Client: Which surface of the target, an XRE family transcriptional regulator from Pseudomonadaceae, does this minibinder cover?

The target sequence is: MSATDLPKKLDELLGSGMTYKAIAERAKCDVSTVFRIRNGQISNPSYVAGTAIDQMHAELTKNGKQSLKKSAA

The starting binder is: SPELQRLISEVRSKVGDVLEKAEKEIDGLPKKEAIKVAEKSMKEVLKILAKYSKKFDKLSPSSRREGKRAVARLREMSKEFLQDLLNN

Computed backbone of the complex, before any changes:
């Protein structure tokens, strides 16, 4: 399980059309916590949050690069 | 530079605090009132960023450039965050 480079993974998730709210719901954390992770303020997020972000990013690269942008359009 | 990193850490924390407060304040508000909170919060963020931009002006040219980049990034991220709180 990798929590490495979470700010970059969040940049990519948001750039693909996901919202802070959608990410926070999956990560089981406050929306502002996602912001803090993205901006580099939190280097050691919870296991649940880090794992969820890794999983969302893996989904983006495997099957769903267009499906995430669909929700933002 | 240790001073640059300290200032960057401080501005990130202060902006994060404003946005966390906005998130909590907006929760449960009607959209019209939520928009007013978001506007107030963005004004507060911009005040913080202006203050730190002046602090970065006192540093070496390379540190000043890096600090200004951090300010610009926080400005854009804060706008995105607050817009997302209102609808997305």
């Amino acid at each position: 399980m990798s929590a490495t480079d979470l700010p970059k993974k969040l940049d990519e998730l948001l750039g693909s059309g996901m919202t802070y709210k959608a990410i926070a719901e999956r990560a089981k954390c406050d929306v502002s916590t996602v912001f803090r992770i993205r901006n580099g303020q939190i280097s050691n997020p919870s296991y649940v949050a880090g794992t969820a972000i890794d999983q969302m990013h893996a989904e983006l690269t495997k099957n769903g690069k267009q499906s995430l942008k669909k929700s933002a359009a | 530079s240790p001073e640059l990193q300290r200032l960057i850490s401080e501005v990130r924390s202060k902006v994060g605090d404003v946005l966390e407060k906005a998130e909590k304040e907006i929760d449960g508000l009607p959209k019209k009132e939520a928009i007013k909170v978001a506007e107030k919060s963005m004004k507060e963020v911009l005040k913080i960023l202006a203050k730190y931009s002046k602090k970065f002006d006192k540093l070496s040219p390379s540190s000043r450039r890096e600090g200004k980049r951090a300010v610009a990034r926080l400005r854009e991220m804060s706008k995105e965050f607050l817009q997302d709180l209102l609808n997305n």

Consultant: It covers a mostly helical patch, where the target's Tyr20, Val31 and Phe35 offer nonpolar surface, Arg36 and Arg38 positive charge, and Asp11 and Asp30 negative charge. The binder meets it with helices 1 and 3. Nothing here is measured; all structures and binding outcomes are computed. Each trial is compared with the parent sequence, the best design so far.

Client: What's the likely effect of mutating the binder's lysine 24 to histidine?

Consultant: Likely no real change. Lys24, on helix 1, has no lasting target contact. His24 hydrogen-bonds to the target's Asp30, but to no evident benefit, so lysine stays.

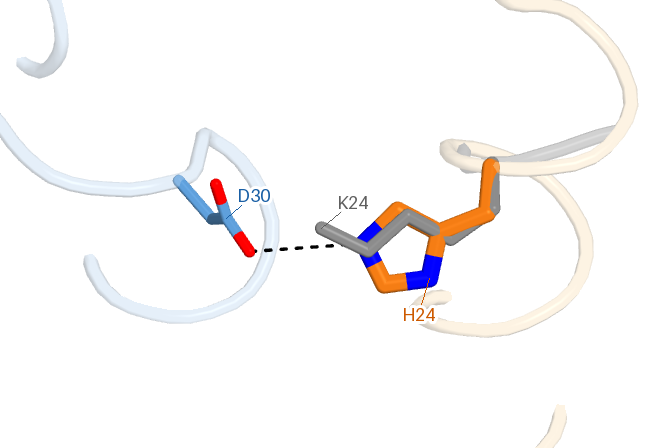
Lysine 24 to histidine near the target's Asp30, with the old side chain gray, the new one orange and target residues blue. Here and below, any dashes link polar atoms that lie close in one sampled model; a bond that most other predictions lack is treated as absent in the text.

Client: True or false: glutamate 80 to glutamine is predicted to cost some binding.

Consultant: False; predicted binding is retained. On helix 3, a salt bridge to the target's Arg38 becomes a hydrogen bond, and glutamine also rests against its Tyr20. The trade appears even, and the parent sequence stands.

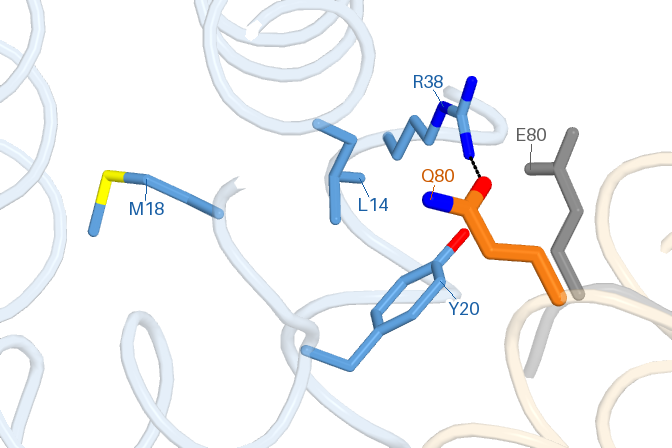
Glutamate 80 to glutamine, with the target's Tyr20 and Arg38.

Client: What's the expected outcome of glutamate 20 to tryptophan, relative to the parent sequence?

Consultant: Likely much impaired. Both side chains reach from helix 1 to the target's Ser32, but only glutamate forms a salt bridge with its Arg36. Bulk apparently cannot replace that charge pairing.

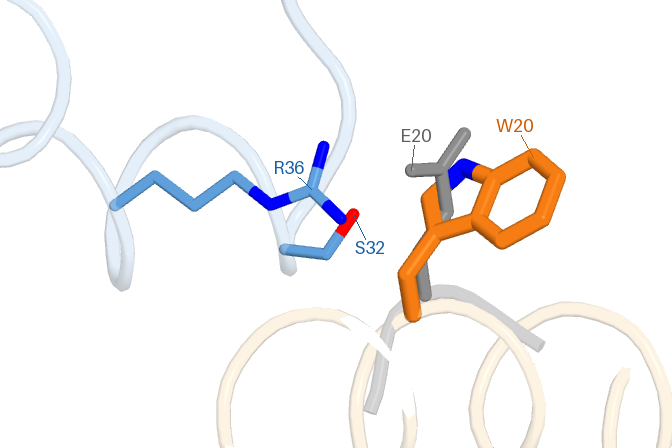
Glutamate 20 to tryptophan, with the target's Ser32 and Arg36.

Client: Is the phenylalanine 81 to asparagine variant predicted to bind less well than the parent sequence?

Consultant: Yes, far weaker binding is predicted. From helix 3, the ring lies against the target's Tyr20, Val31, Ser32 and Phe35. Small, polar asparagine keeps only Tyr20, probably leaving this largely nonpolar patch poorly covered.

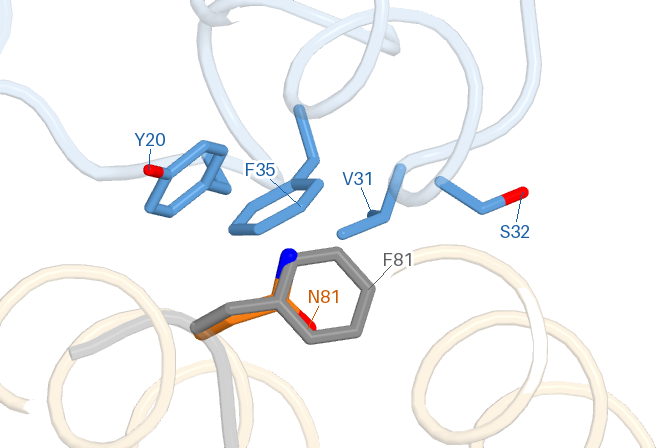
Phenylalanine 81 to asparagine, with the target's Tyr20, Val31, Ser32 and Phe35.

Client: Should methionine 77 to leucine be avoided?

Consultant: No, it boosts predicted binding and joins the parent sequence. Either residue on helix 3 touches the target's Phe35, Arg38 and Asn39, though the less flexible leucine may fit better. Elsewhere, the binder's Arg12 now reaches the target's Gly40, and Leu74 reaches Asn39. The binder's Asp84 loses its hydrogen bond to the target's Lys21 backbone, and Leu85 parts from the target's Val31.

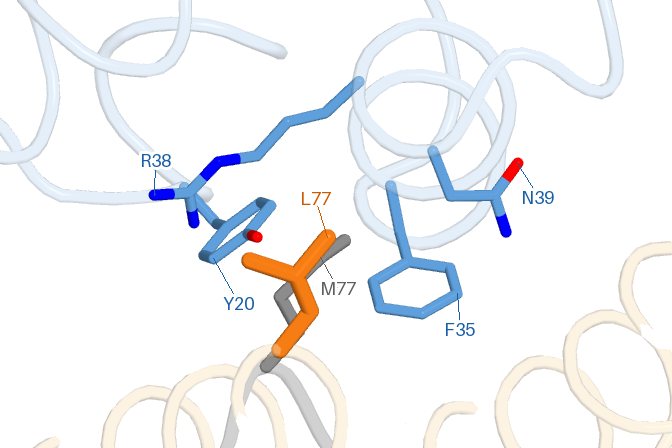
Methionine 77 to leucine, with the target's Phe35, Arg38 and Asn39.

Client: What's the likely effect of arginine 64 to lysine?

Consultant: Likely little change. Neither residue holds a target contact from this part of helix 3, and the charge is preserved. Arginine stays.

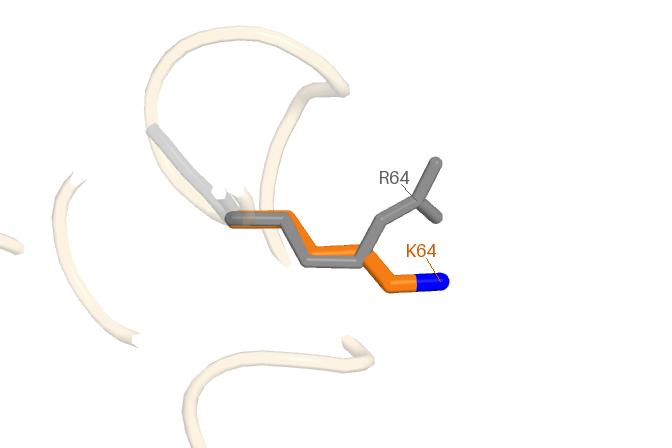
Arginine 64 to lysine, with no target residue close enough to show.

Client: True or false: proline 61 to lysine is expected to weaken binding.

Consultant: True, a loss is predicted. Neither residue, on helix 3, steadily engages the target. The binder's Glu20 does end up near the target's like-charged Asp30, but local contacts don't explain the result.

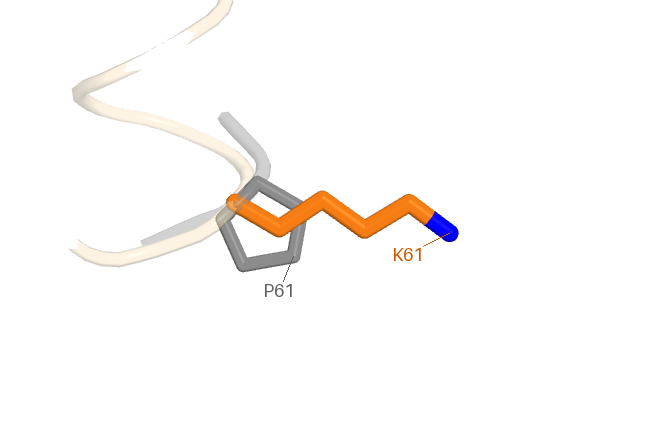
Proline 61 to lysine, with no target residue near enough to draw.

Client: How is serine 13 to glutamine expected to compare with the parent sequence?

Consultant: Predicted binding is impaired. Serine, on helix 1, only grazes the target's Arg36 and Gln41, whereas glutamine hydrogen-bonds to Gln41. The contacts leave the loss unexplained; an added hydrogen bond is no guarantee of a gain.

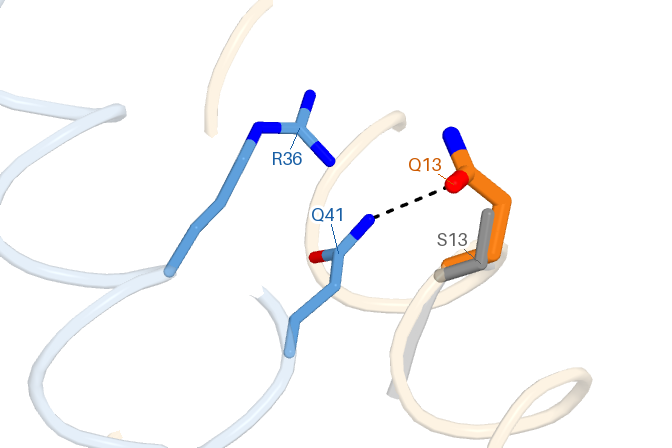
Serine 13 to glutamine, with the target's Arg36 and Gln41.

Client: Is the leucine 77 to lysine variant expected to bind less well?

Consultant: Yes, much weaker binding is expected. Lysine still touches the target's Phe35 and Arg38, but loses Asn39 and brings positive charge beside Arg38, which probably repels it. The binder's Arg73 also loses its salt bridge to the target's Asp11, and Arg12 its packing against the target's Asn39 and Gly40.

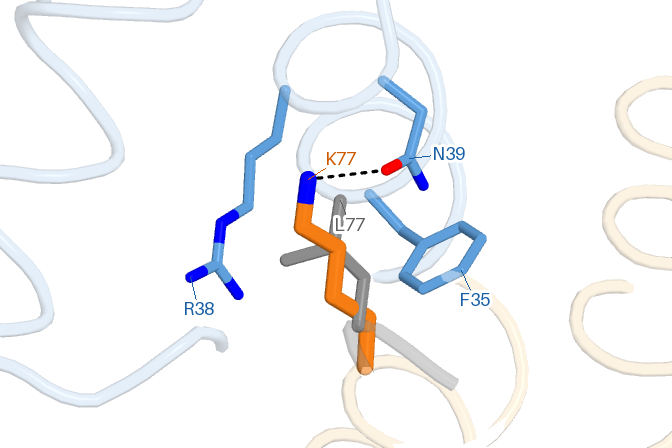
Leucine 77 to lysine, with the target's Phe35, Arg38 and Asn39.

Client: Should glutamate 20 to arginine be avoided?

Consultant: Yes, predicted binding drops sharply. No reliable bound arrangement emerges, so the new contacts are unknown. Presumably, reversing the charge turns attraction to the target's Arg36 into repulsion.

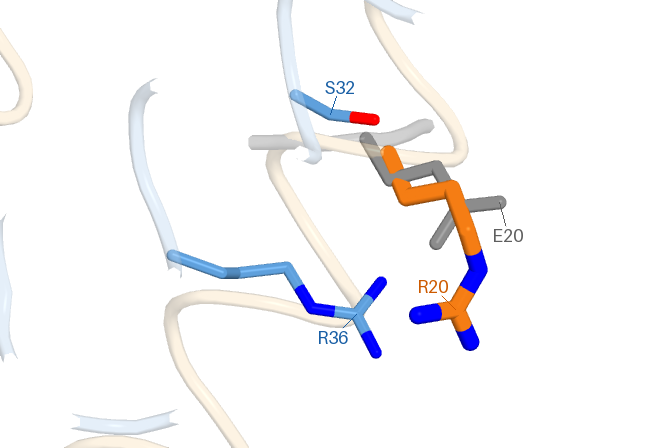
Glutamate 20 to arginine, with the target's Ser32 and Arg36.

Client: What is arginine 12 to asparagine likely to do?

Consultant: A large loss in binding is predicted. Arginine, on helix 1, hydrogen-bonds to the backbone of the target's Asn39 and lies along Asn39, Gly40 and Gln41. Asparagine still bonds to Asn39 but packs only against Gln41, seemingly too short to cover that stretch. The binder's Leu74 and Leu77 also lose touch with Asn39.

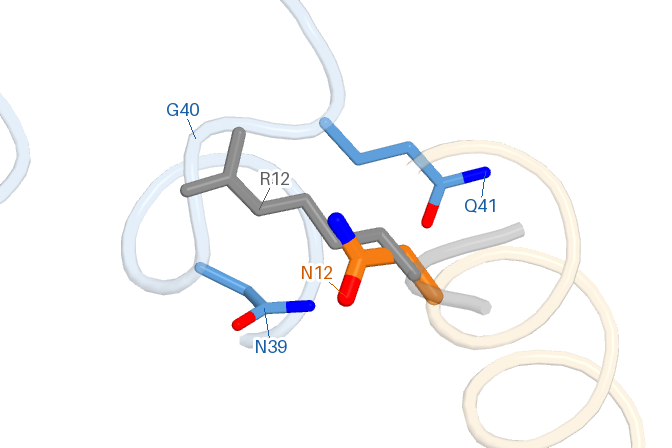
Arginine 12 to asparagine, with the target's Asn39, Gly40 and Gln41.

Client: True or false: leucine 74 to tyrosine is expected to cost binding.

Consultant: True, and the predicted cost is large. Both residues touch the target's Asn39 from helix 3, but with tyrosine the binder's Leu77 no longer does. The bigger ring may crowd this spot.

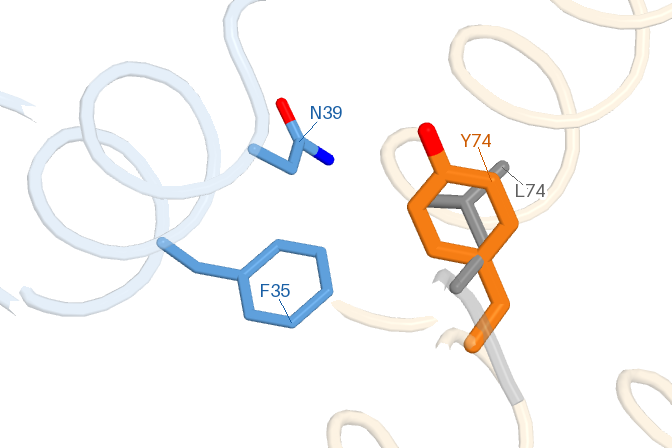
Leucine 74 to tyrosine, with the target's Phe35 and Asn39.

Client: Give me the expected outcome of arginine 73 to glutamine against the parent sequence.

Consultant: Likely severely impaired. Arginine, on helix 3, forms a salt bridge with the target's Asp11, despite lying near the target's Arg38. With glutamine the binder cannot be placed with confidence, which suggests the bridge outweighs that repulsion.

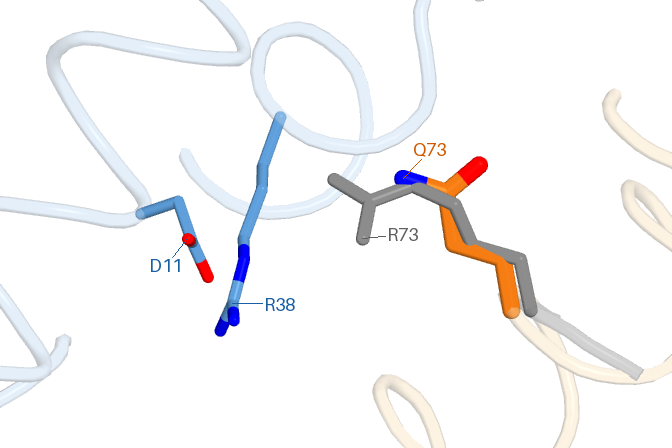
Arginine 73 to glutamine, with the target's Asp11 and Arg38.

Client: Would poorer binding be expected from glutamate 20 to lysine?

Consultant: Yes, far poorer binding is expected, and the modelled complex is too uncertain to read. Like tryptophan and arginine, lysine removes the acid facing the target's Arg36, the probable common cause.

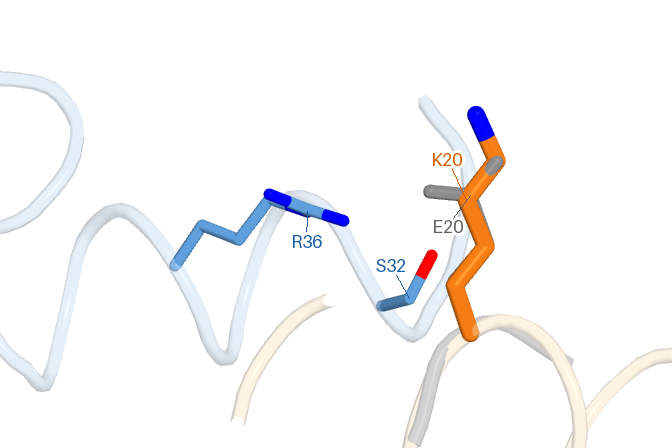
Glutamate 20 to lysine, with the target's Ser32 and Arg36.

Client: Is phenylalanine 81 to valine a mutation to avoid?

Consultant: Yes, computed binding falls steeply. Valine keeps the target's Tyr20 and Phe35 but misses Val31 and Ser32. Other contacts shift: the binder's Leu85 regains Val31, while its Leu74 and Leu77 leave the target's Asn39. Taken with the asparagine trial, this suggests that nonpolar character is insufficient without the ring's reach.

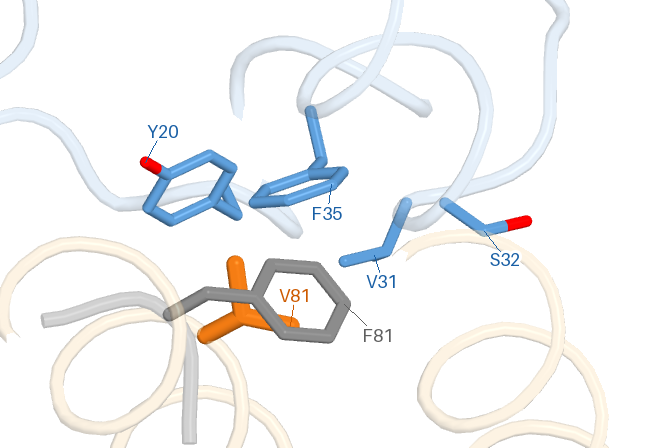
Phenylalanine 81 to valine, with the target's Tyr20, Val31, Ser32 and Phe35.

Client: What's the likely effect of leucine 19 to glycine?

Consultant: A gain in binding is predicted, so it enters the parent sequence. Leucine, on helix 1, presses on the target's Phe35; glycine merely brushes Phe35 and Ser32. The binder's Leu77 loses Phe35 too, but its Arg12 adds a backbone hydrogen bond to the target's Asn39, and Ser13 settles against the target's Gln41. Removing bulk may let helix 1 seat better.

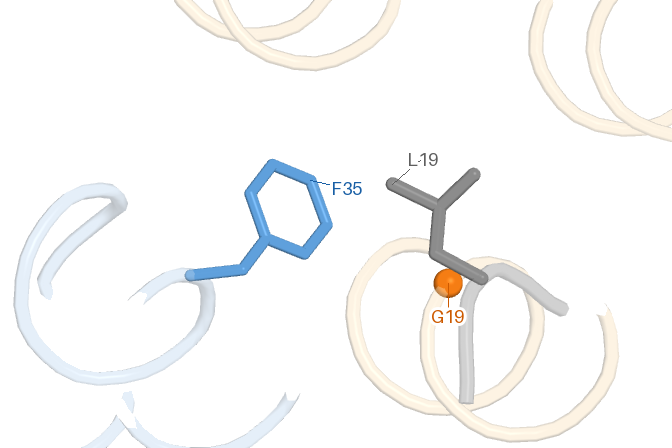
Leucine 19 to glycine, with the target's Phe35.

Client: Which design comes out best overall?

Consultant: The one combining methionine 77 to leucine with leucine 19 to glycine. It is predicted to bind far better than the start, with a confidently modelled interface.

Its sequence is: SPELQRLISEVRSKVGDVGEKAEKEIDGLPKKEAIKVAEKSMKEVLKILAKYSKKFDKLSPSSRREGKRAVARLRELSKEFLQDLLNN

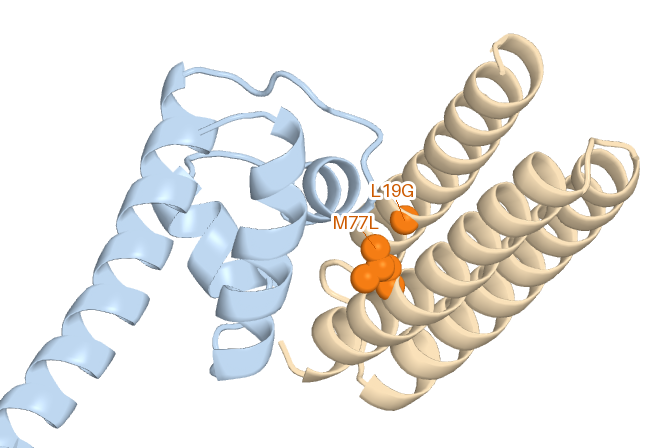
The whole final complex, with the target pale blue, the binder pale orange and the changes at positions 19 and 77 as orange spheres.

Client: So what does this target want from a binder?

Consultant: The predictions favor complementary charges: Glu20 facing the target's Arg36, and Arg73 facing its Asp11. They favor a large aromatic ring at 81 over the target's Tyr20, Val31, Ser32 and Phe35, and a long arginine at 12 along its Asn39 to Gln41. Leucines suit 74 and 77 beside the target's Asn39, and glycine is preferred to leucine at 19.

Binder positions 24, 64 and 80 tolerate the mutations tried. The predictions weigh heavily against positive charge at 20 or 77, tryptophan at 20, tyrosine at 74 and the shorter side chains tried at 12, 73 and 81, and less heavily against glutamine at 13 and lysine at 61.